User: My starting design is a nanobody against the FKBP-type PPIase domain of FK506-binding protein 2 from Yarrowia lipolytica.

Target: GDTVSVHYTGKLEDGTVFDSSVERGQPIQFPLGTGRVIPGWDQGILGMCVGEKRKLTIPPHLAYGKQGAGRVIPPDSTLIFTTELVSID

Starting nanobody: EVQLVESGGGLVQAGGSLRLSCAASGFTVRLYRMGWYRQAPGKQRVVVASISFSGNTDYPDSVKGRFTISRDNAKNTVYLQMNSLKPEDTAVYYCAKVDIVGRPLAHWGQGTQVTVSS

The two are predicted to dock like this:
């Protein structure tokens, strides 16, 4: 339940960047493990140390499944994130 | 708090045009993917326009060439210009801030009704 600040860049398997907090210059803040983010994030960020960088390869069932996300994430997409834990508040 | 307020909907004859506005507060529109969605009675809400933080736009074939999303970053406002309207475009239109990693996926406004008469 700790609130974390995370920088990330998200890509589809074909290399298409669909989102990046690094480009915005603002990390995302959320309470870890509470369902405020896709399940692959809650699971994949757990246990990171401040300053740690981690690559997350998230299968569809831990992201957006068969529905996808609008026209941004196609159905059945595996998502690739590079993440950095910036702080624990 | 994130708030999105849509306006500009109404009744229009087929072939006509409308411009929808979405006033945003609680976040900076320039930094996020923004979109317009619509929901016809008994149907699921579907995307009709998207603009990325870098300004790239995307449209489904059903509206491509007729609808244009744009934004005014100084006013923190997103627009949907709808031309050559058809009765099939009748729906409630929603402005959305898209949070790809967040749940929910998007923050929505209350919607604005667009009705296209034949």
């Amino acid at each position: 339940g700790d609130t974390v600040s995370v920088h990330y860049t998200g890509k589809l398997e074909d290399g298409t960047v669909f989102d990046s907090s690094v480009e915005r210059g603002q990390p995302i803040q959320f309470p870890l493990g509470t369902g405020r983010v896709i399940p692959g994030w809650d699971q994949g960020i757990l246990g990171m140390c401040v300053g740690e960088k981690r690559k997350l390869t998230i299968p569809p069932h831990l992201a957006y499944g068969k529905q996808g996300a609008g026209r941004v994430i196609p159905p059945d997409s595996t998502l690739i994130f590079t993440t950095e834990l910036v702080s624990i508040d | 708090e994130v708030q999105l307020v849509e306006s500009g909907g109404g009744l229009v004859q087929a072939g006509g045009s409308l411009r929808l506005s979405c006033a945003a507060s609680g976040f900076t529109v320039r930094l996020y993917r923004m979109g317009w969605y619509r929901q016809a009675p008994g149907k699921q809400r579907v995307v009709v326009a998207s603009i990325s933080f870098s300004g790239n736009t995307d449209y489904p074939d059903s509206v491509k060439g007729r609808f244009t999303i744009s934004r005014d970053n100084a006013k923190n406002t997103v627009y949907l210009q709808m031309n050559s309207l058809k009765p099939e475009d009748t729906a409630v239109y929603y402005c959305a801030k898209v949070d790809i990693v967040g749940r929910p996926l998007a923050h929505w406004g209350q919607g604005t009704q667009v009705t296209v008469s034949s």

How does it sit on the target?

Reply: The predictions give it no reliable placement. Every structure and binding outcome here is computed rather than measured. Numbering runs sequentially along each chain, and each mutant is compared with the incumbent, the best design so far.

User: Would Ile100→Val, in the nanobody's CDR3, help or hurt the interaction?

Reply: Neither, really, by prediction, so the start remains the incumbent. The smaller valine rests against target Phe18 and Ile73, and its backbone hydrogen-bonds to target Tyr64, but the start offers no dependable contacts for comparison.

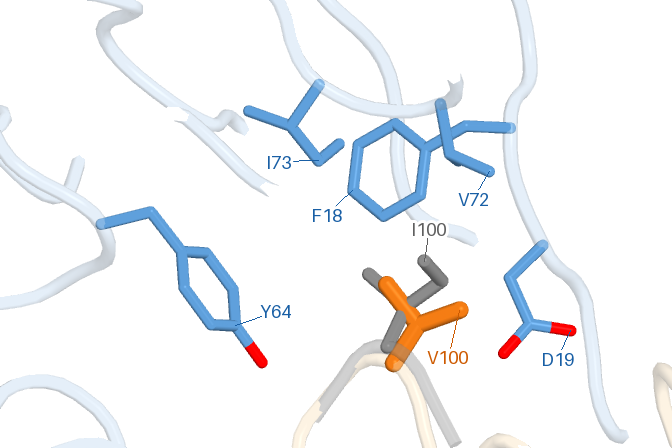
Ile100→Val near target Phe18, Tyr64 and Ile73, with the old side chain gray, the new one orange and target residues blue. These views use one predicted model apiece and draw its polar contacts as dashes; only those that persist from model to model count as bonds in the text.

User: Does Ile100→Trp improve complementarity at the interface?

Reply: No, predicted binding worsens, and isoleucine stays. The indole may be too bulky, though neither design is placed firmly enough to show that.

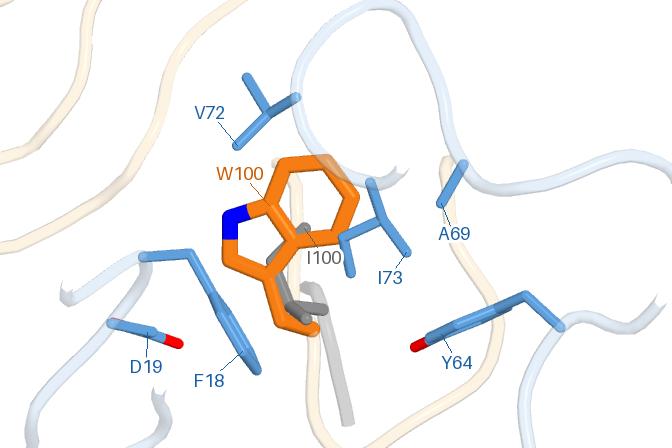
Ile100→Trp among target Phe18, Tyr64, Val72 and Ile73.

User: Rate Arg33→Gln, in CDR1, as positive, negative or null for affinity.

Reply: Null, most likely, as modelled. A neutral amide replaces a long, positive side chain, but the pose remains uncertain, leaving no contacts to interpret. The mutation is dropped.

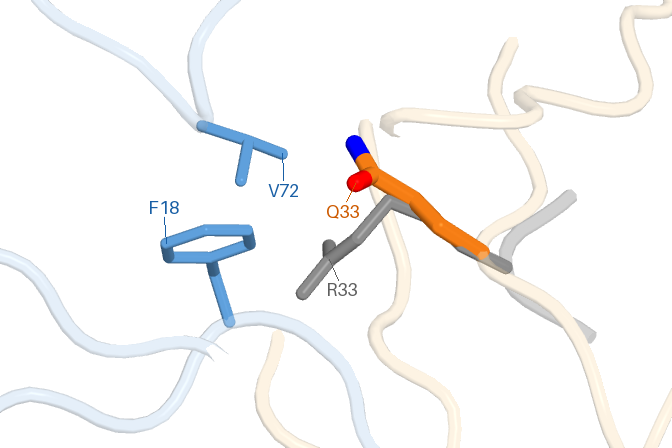
Arg33→Gln beside target Phe18 and Val72.

User: Suppose someone swapped in Leu31→Lys, also in CDR1. Would that be an upgrade?

Reply: No, the prediction is more of a wash, so leucine stays. The lysine hydrogen-bonds to target Arg24 through its backbone, an interaction that makes no use of the new charge.

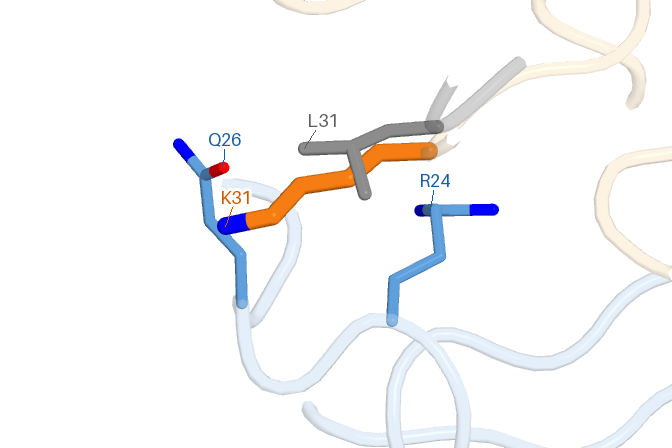
Leu31→Lys near target Arg24 and Gln26.

User: Would Gly102→Phe, in CDR3, help or hurt?

Reply: It is predicted to help, and this mutant becomes the incumbent. The previously uncertain pose is now defined, with the ring against target Ile28, Phe30 and Val37. Covering these hydrophobic residues may contribute, as may replacing a flexible glycine in the loop.

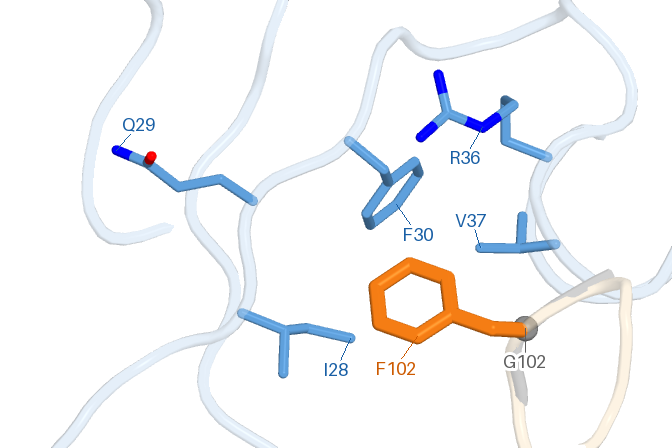
Gly102→Phe beside target Ile28, Phe30 and Val37.

User: Does Leu105→Tyr, further along CDR3, improve the fit?

Reply: Yes, computed binding improves, and Tyr105 joins Phe102 in the incumbent. Leucine touches target Ala69, whereas tyrosine also reaches Tyr64 and hydrogen-bonds to the backbone of Gly70. The ring seems to cover this target loop more fully.

Elsewhere, binder Phe53 meets target Val17, and binder Phe102 leaves target Phe30. Binder Asp99 gains a hydrogen bond to target Tyr8 but approaches the target's similarly charged Asp19.

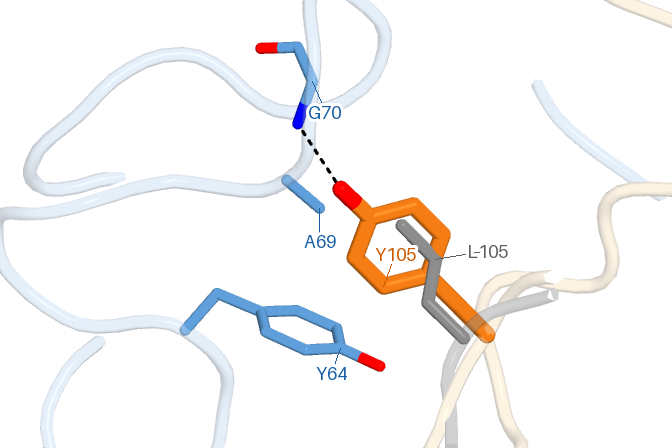
Leu105→Tyr beside target Tyr64, Ala69 and Gly70.

User: Is Phe102→Asn positive, negative or null for affinity?

Reply: Null is the prediction, so Phe102 stays. Asparagine keeps the backbone hydrogen bond to target Tyr64 but gives up packing against target Ile28 and Val37, and binder Val101 also loses Ile28. Since this costs little, the earlier gain may owe more to replacing glycine than to adding a ring.

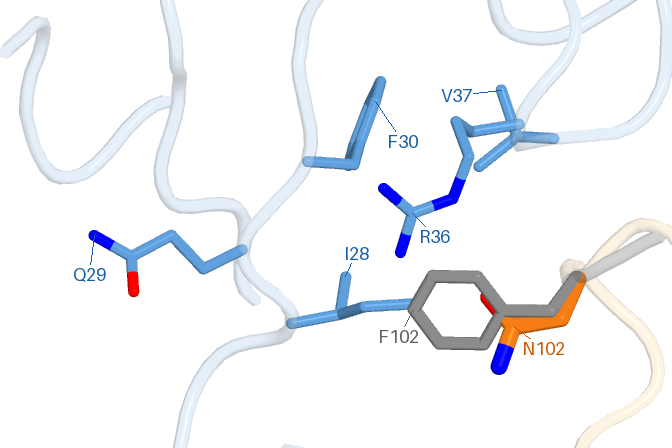
Phe102→Asn near target Ile28, Phe30 and Val37.

User: Would swapping in Tyr105→Thr be an upgrade?

Reply: No, it is a large predicted downgrade. Threonine still touches target Tyr64 but loses Ala69 and the hydrogen bond to Gly70, probably because it is too short to span them. The contact changes that accompany tyrosine at binder Phe53, Asp99 and Phe102 also reverse. Tyrosine stays.

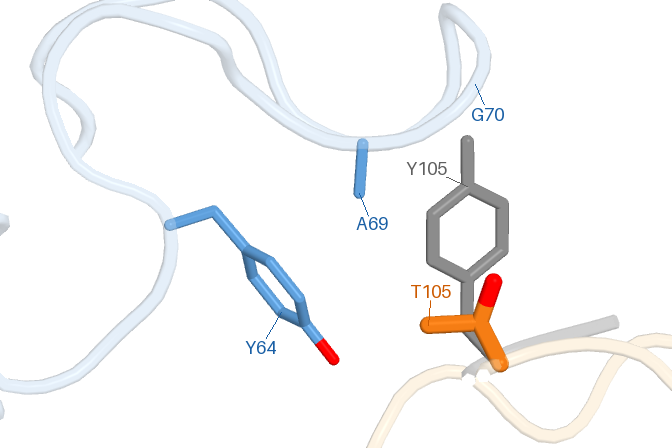
Tyr105→Thr with target Tyr64, Ala69 and Gly70.

User: Would Tyr105→Met help or hurt?

Reply: Hurt, according to the predictions, so the incumbent holds. Methionine retains target Ala69 but loses Tyr64 and the bond to Gly70. Binder Ile100 also parts from target Tyr64, and binder Val101 from target Ile28 and Val37. A flexible chain may brace CDR3 less well than a flat ring.

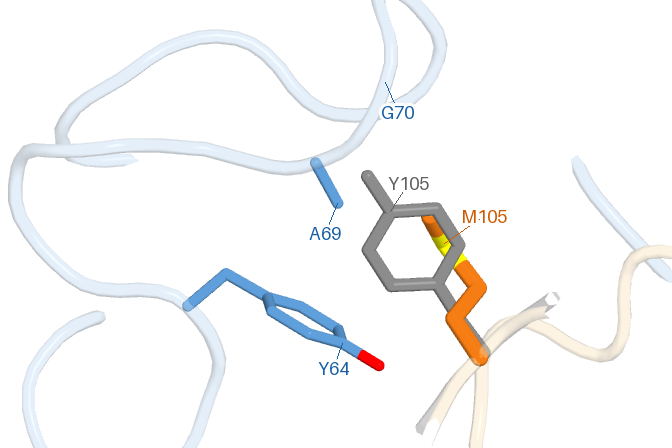
Tyr105→Met near target Tyr64, Ala69 and Gly70.

User: Does Tyr105→Phe improve complementarity?

Reply: No, modelled binding is essentially unchanged, and tyrosine is kept. Phenylalanine lies against target Tyr64, Ala69 and Gly70 without the hydrogen bond. That suggests the aromatic ring supplies most of the benefit and the hydroxyl is dispensable.

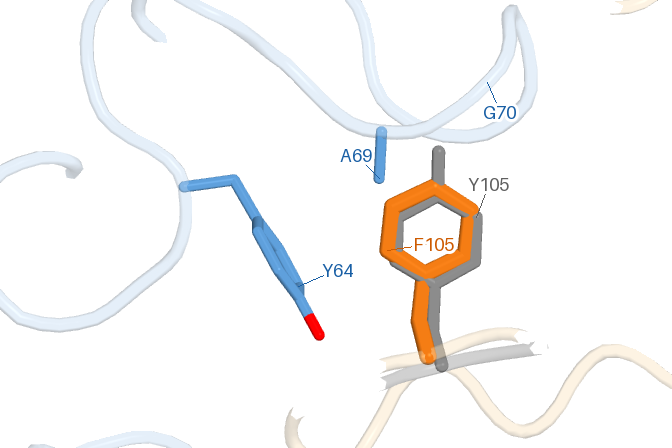
Tyr105→Phe alongside target Tyr64, Ala69 and Gly70.

User: Rate Asp99→Arg, in CDR3, for affinity.

Reply: Most likely null, as computed, so aspartate remains. It hydrogen-bonds to target Tyr8 and forms a salt bridge with Arg24, but sits near the negative Asp19. Arginine only grazes target Asp19 and Ile28, while binder Val101 loses target Ile28 and binder Arg103 loses target Pro39. Relief from repulsion may offset the lost interactions.

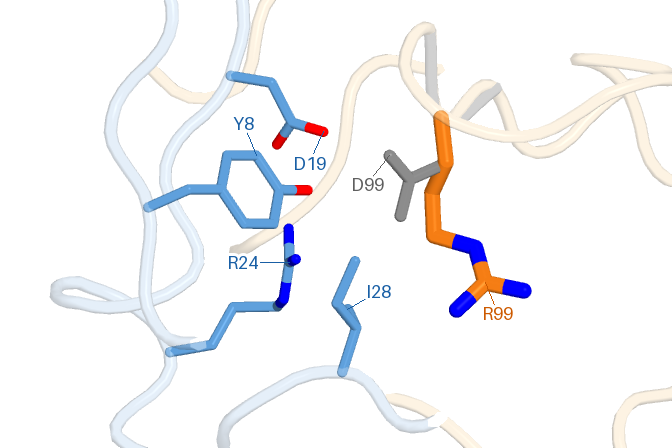
Asp99→Arg among target Tyr8, Asp19, Arg24 and Ile28.

User: Suppose CDR3 carried Arg103→Pro. Would that be an upgrade?

Reply: No, a predicted wash, and it is not kept. Proline preserves packing with target Val37 and Ile38 but loses Pro39 and the backbone hydrogen bond with Arg36, consistent with its lack of an amide hydrogen. Binder Asp99 also releases target Tyr8 and Arg24, and binder Phe102 loses its bond to target Tyr64. The contacts do not explain why this is tolerated.

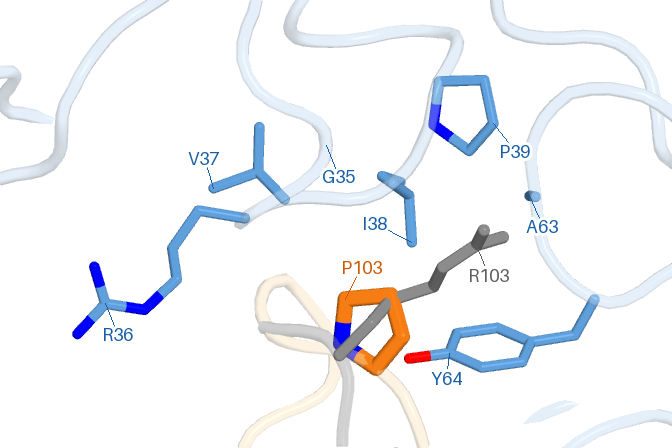
Arg103→Pro beside target Arg36, Val37, Ile38 and Pro39.

User: Would Ile100→Thr help or hurt the interaction?

Reply: It is expected to hurt, so Ile100 stays. Isoleucine nestles among target Phe18, Tyr64, Val72 and Ile73. Threonine stops packing against Tyr64, though its backbone bond there survives, and adds a hydrogen bond to target Asp19. Binder Asp99 meanwhile loses its links to target Tyr8 and Arg24. A hydroxyl is probably a poor trade for hydrocarbon in this largely nonpolar patch.

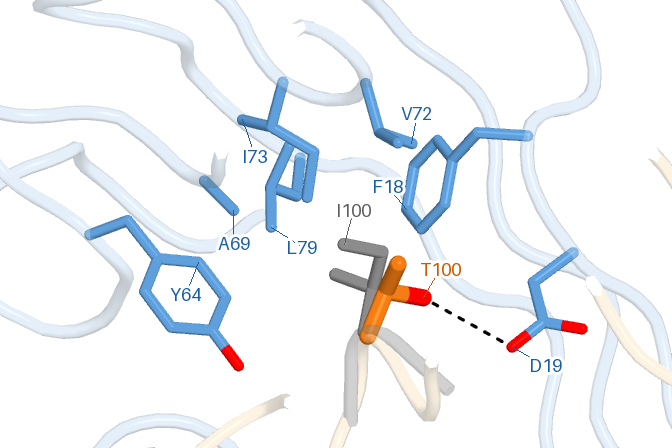
Ile100→Thr among target Phe18, Asp19, Tyr64 and Ile73.

User: Does Leu31→Ala improve the fit?

Reply: No, predicted binding is about the same, and the incumbent stands. Either residue touches target Arg24, so leucine's extra bulk appears unnecessary. Binder Phe53 picks up target Ser20, while the binder's framework Val47 loses target Gly70.

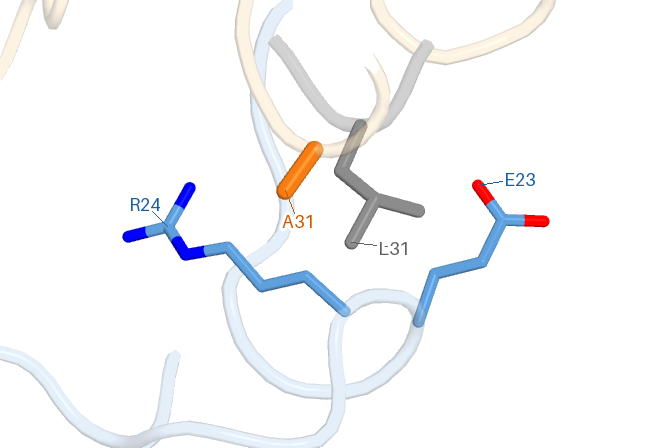
Leu31→Ala near target Glu23 and Arg24.

User: Rate Tyr32→Trp, in CDR1, as positive, negative or null.

Reply: Null, on these predictions, so tyrosine remains. Both rings lie against target Arg24, but only tyrosine hydrogen-bonds to it. That bond may add little, or the broader ring may compensate.

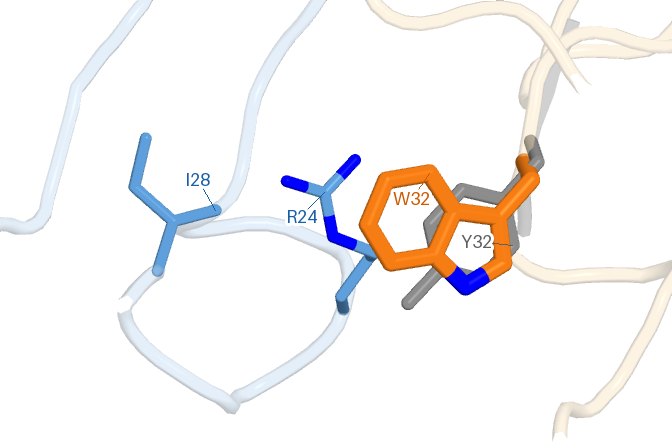
Tyr32→Trp near target Arg24 and Ile28.

User: Suppose someone swapped in Arg33→Asn. Is that an upgrade?

Reply: Yes, a large predicted upgrade, making this mutant the incumbent. Asparagine keeps arginine's contact with target Val72 and adds a hydrogen bond to the backbone of target Phe18. Binder Ser50 now touches target Arg71 and hydrogen-bonds to its backbone, and binder Tyr105 settles against target Gly70, although binder Asp99 loses target Tyr8 and Arg24.

The short amide may let this face seat more closely. Glutamine's lack of effect could reflect its extra length, but that mutant also lacks Phe102 and Tyr105, so the comparison is imperfect.

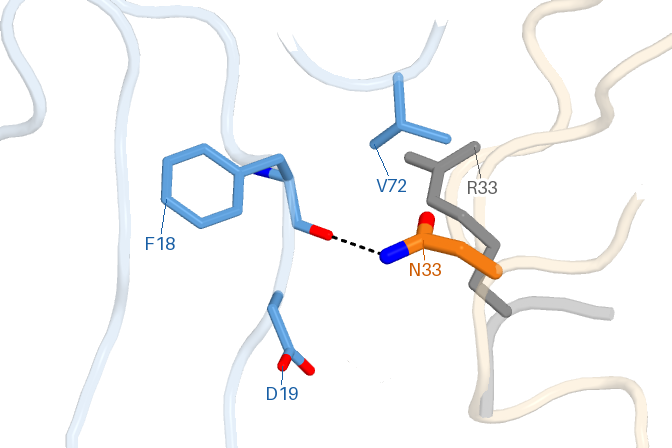
Arg33→Asn beside target Phe18, Asp19 and Val72.

User: With Asn33 in place, would Tyr105→Leu help or hurt?

Reply: Hurt, as modelled, so tyrosine stays. Leucine touches target Tyr64 and Ala69 but loses both the packing and the hydrogen bond at Gly70. Binder Ile100's packing and Phe102's backbone bond with target Tyr64 also disappear, though binder Asp99 is no longer close to target Asp19. Again, the ring seems to support the neighbouring CDR3 residues.

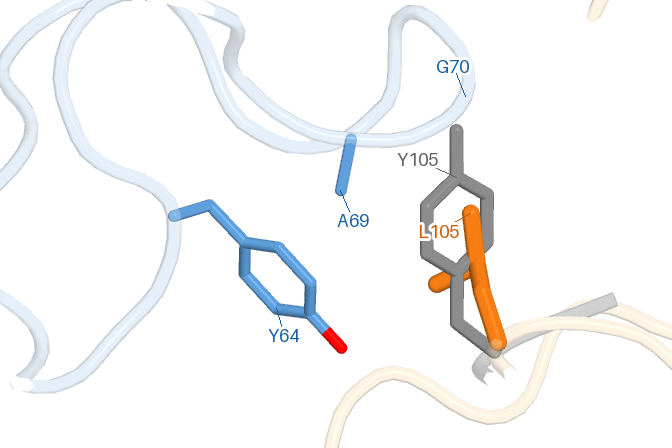
Tyr105→Leu with target Tyr64, Ala69 and Gly70.

User: Which design ranks highest overall?

Reply: The one carrying Arg33→Asn, Gly102→Phe and Leu105→Tyr. It has a confidently modelled interface and is predicted to bind far better than the start.

Its sequence: EVQLVESGGGLVQAGGSLRLSCAASGFTVRLYNMGWYRQAPGKQRVVVASISFSGNTDYPDSVKGRFTISRDNAKNTVYLQMNSLKPEDTAVYYCAKVDIVFRPYAHWGQGTQVTVSS

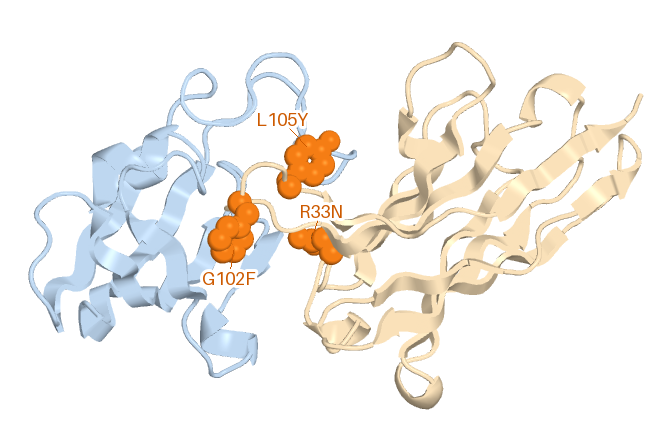
The whole complex, with the target pale blue, the nanobody pale orange and side chains that differ from the start as orange spheres.

User: What does this target want from a binder?

Reply: The predictions favor a CDR3 that combines hydrophobic packing with backbone hydrogen bonds. Binder position 100 suits a branched aliphatic residue against target Phe18 and Ile73. Position 105 suits tyrosine or phenylalanine over target Tyr64, Ala69 and Gly70, while 102 accepts phenylalanine or asparagine. In CDR1, they favor asparagine at 33, reaching the backbone of target Phe18.

Binder Val101 sits among target Tyr8, Ile28, Val37, Trp41 and Phe81, binder Phe53 covers the target strand around Phe18, and binder Asp58 forms a salt bridge with target Arg71. These look important, though no mutant tests them.

The predictions disfavor tryptophan or threonine at binder position 100, glycine at 102, and leucine, methionine or especially threonine at 105. The substitutions tried at 31, 32, 99 and 103 make little difference to predicted binding.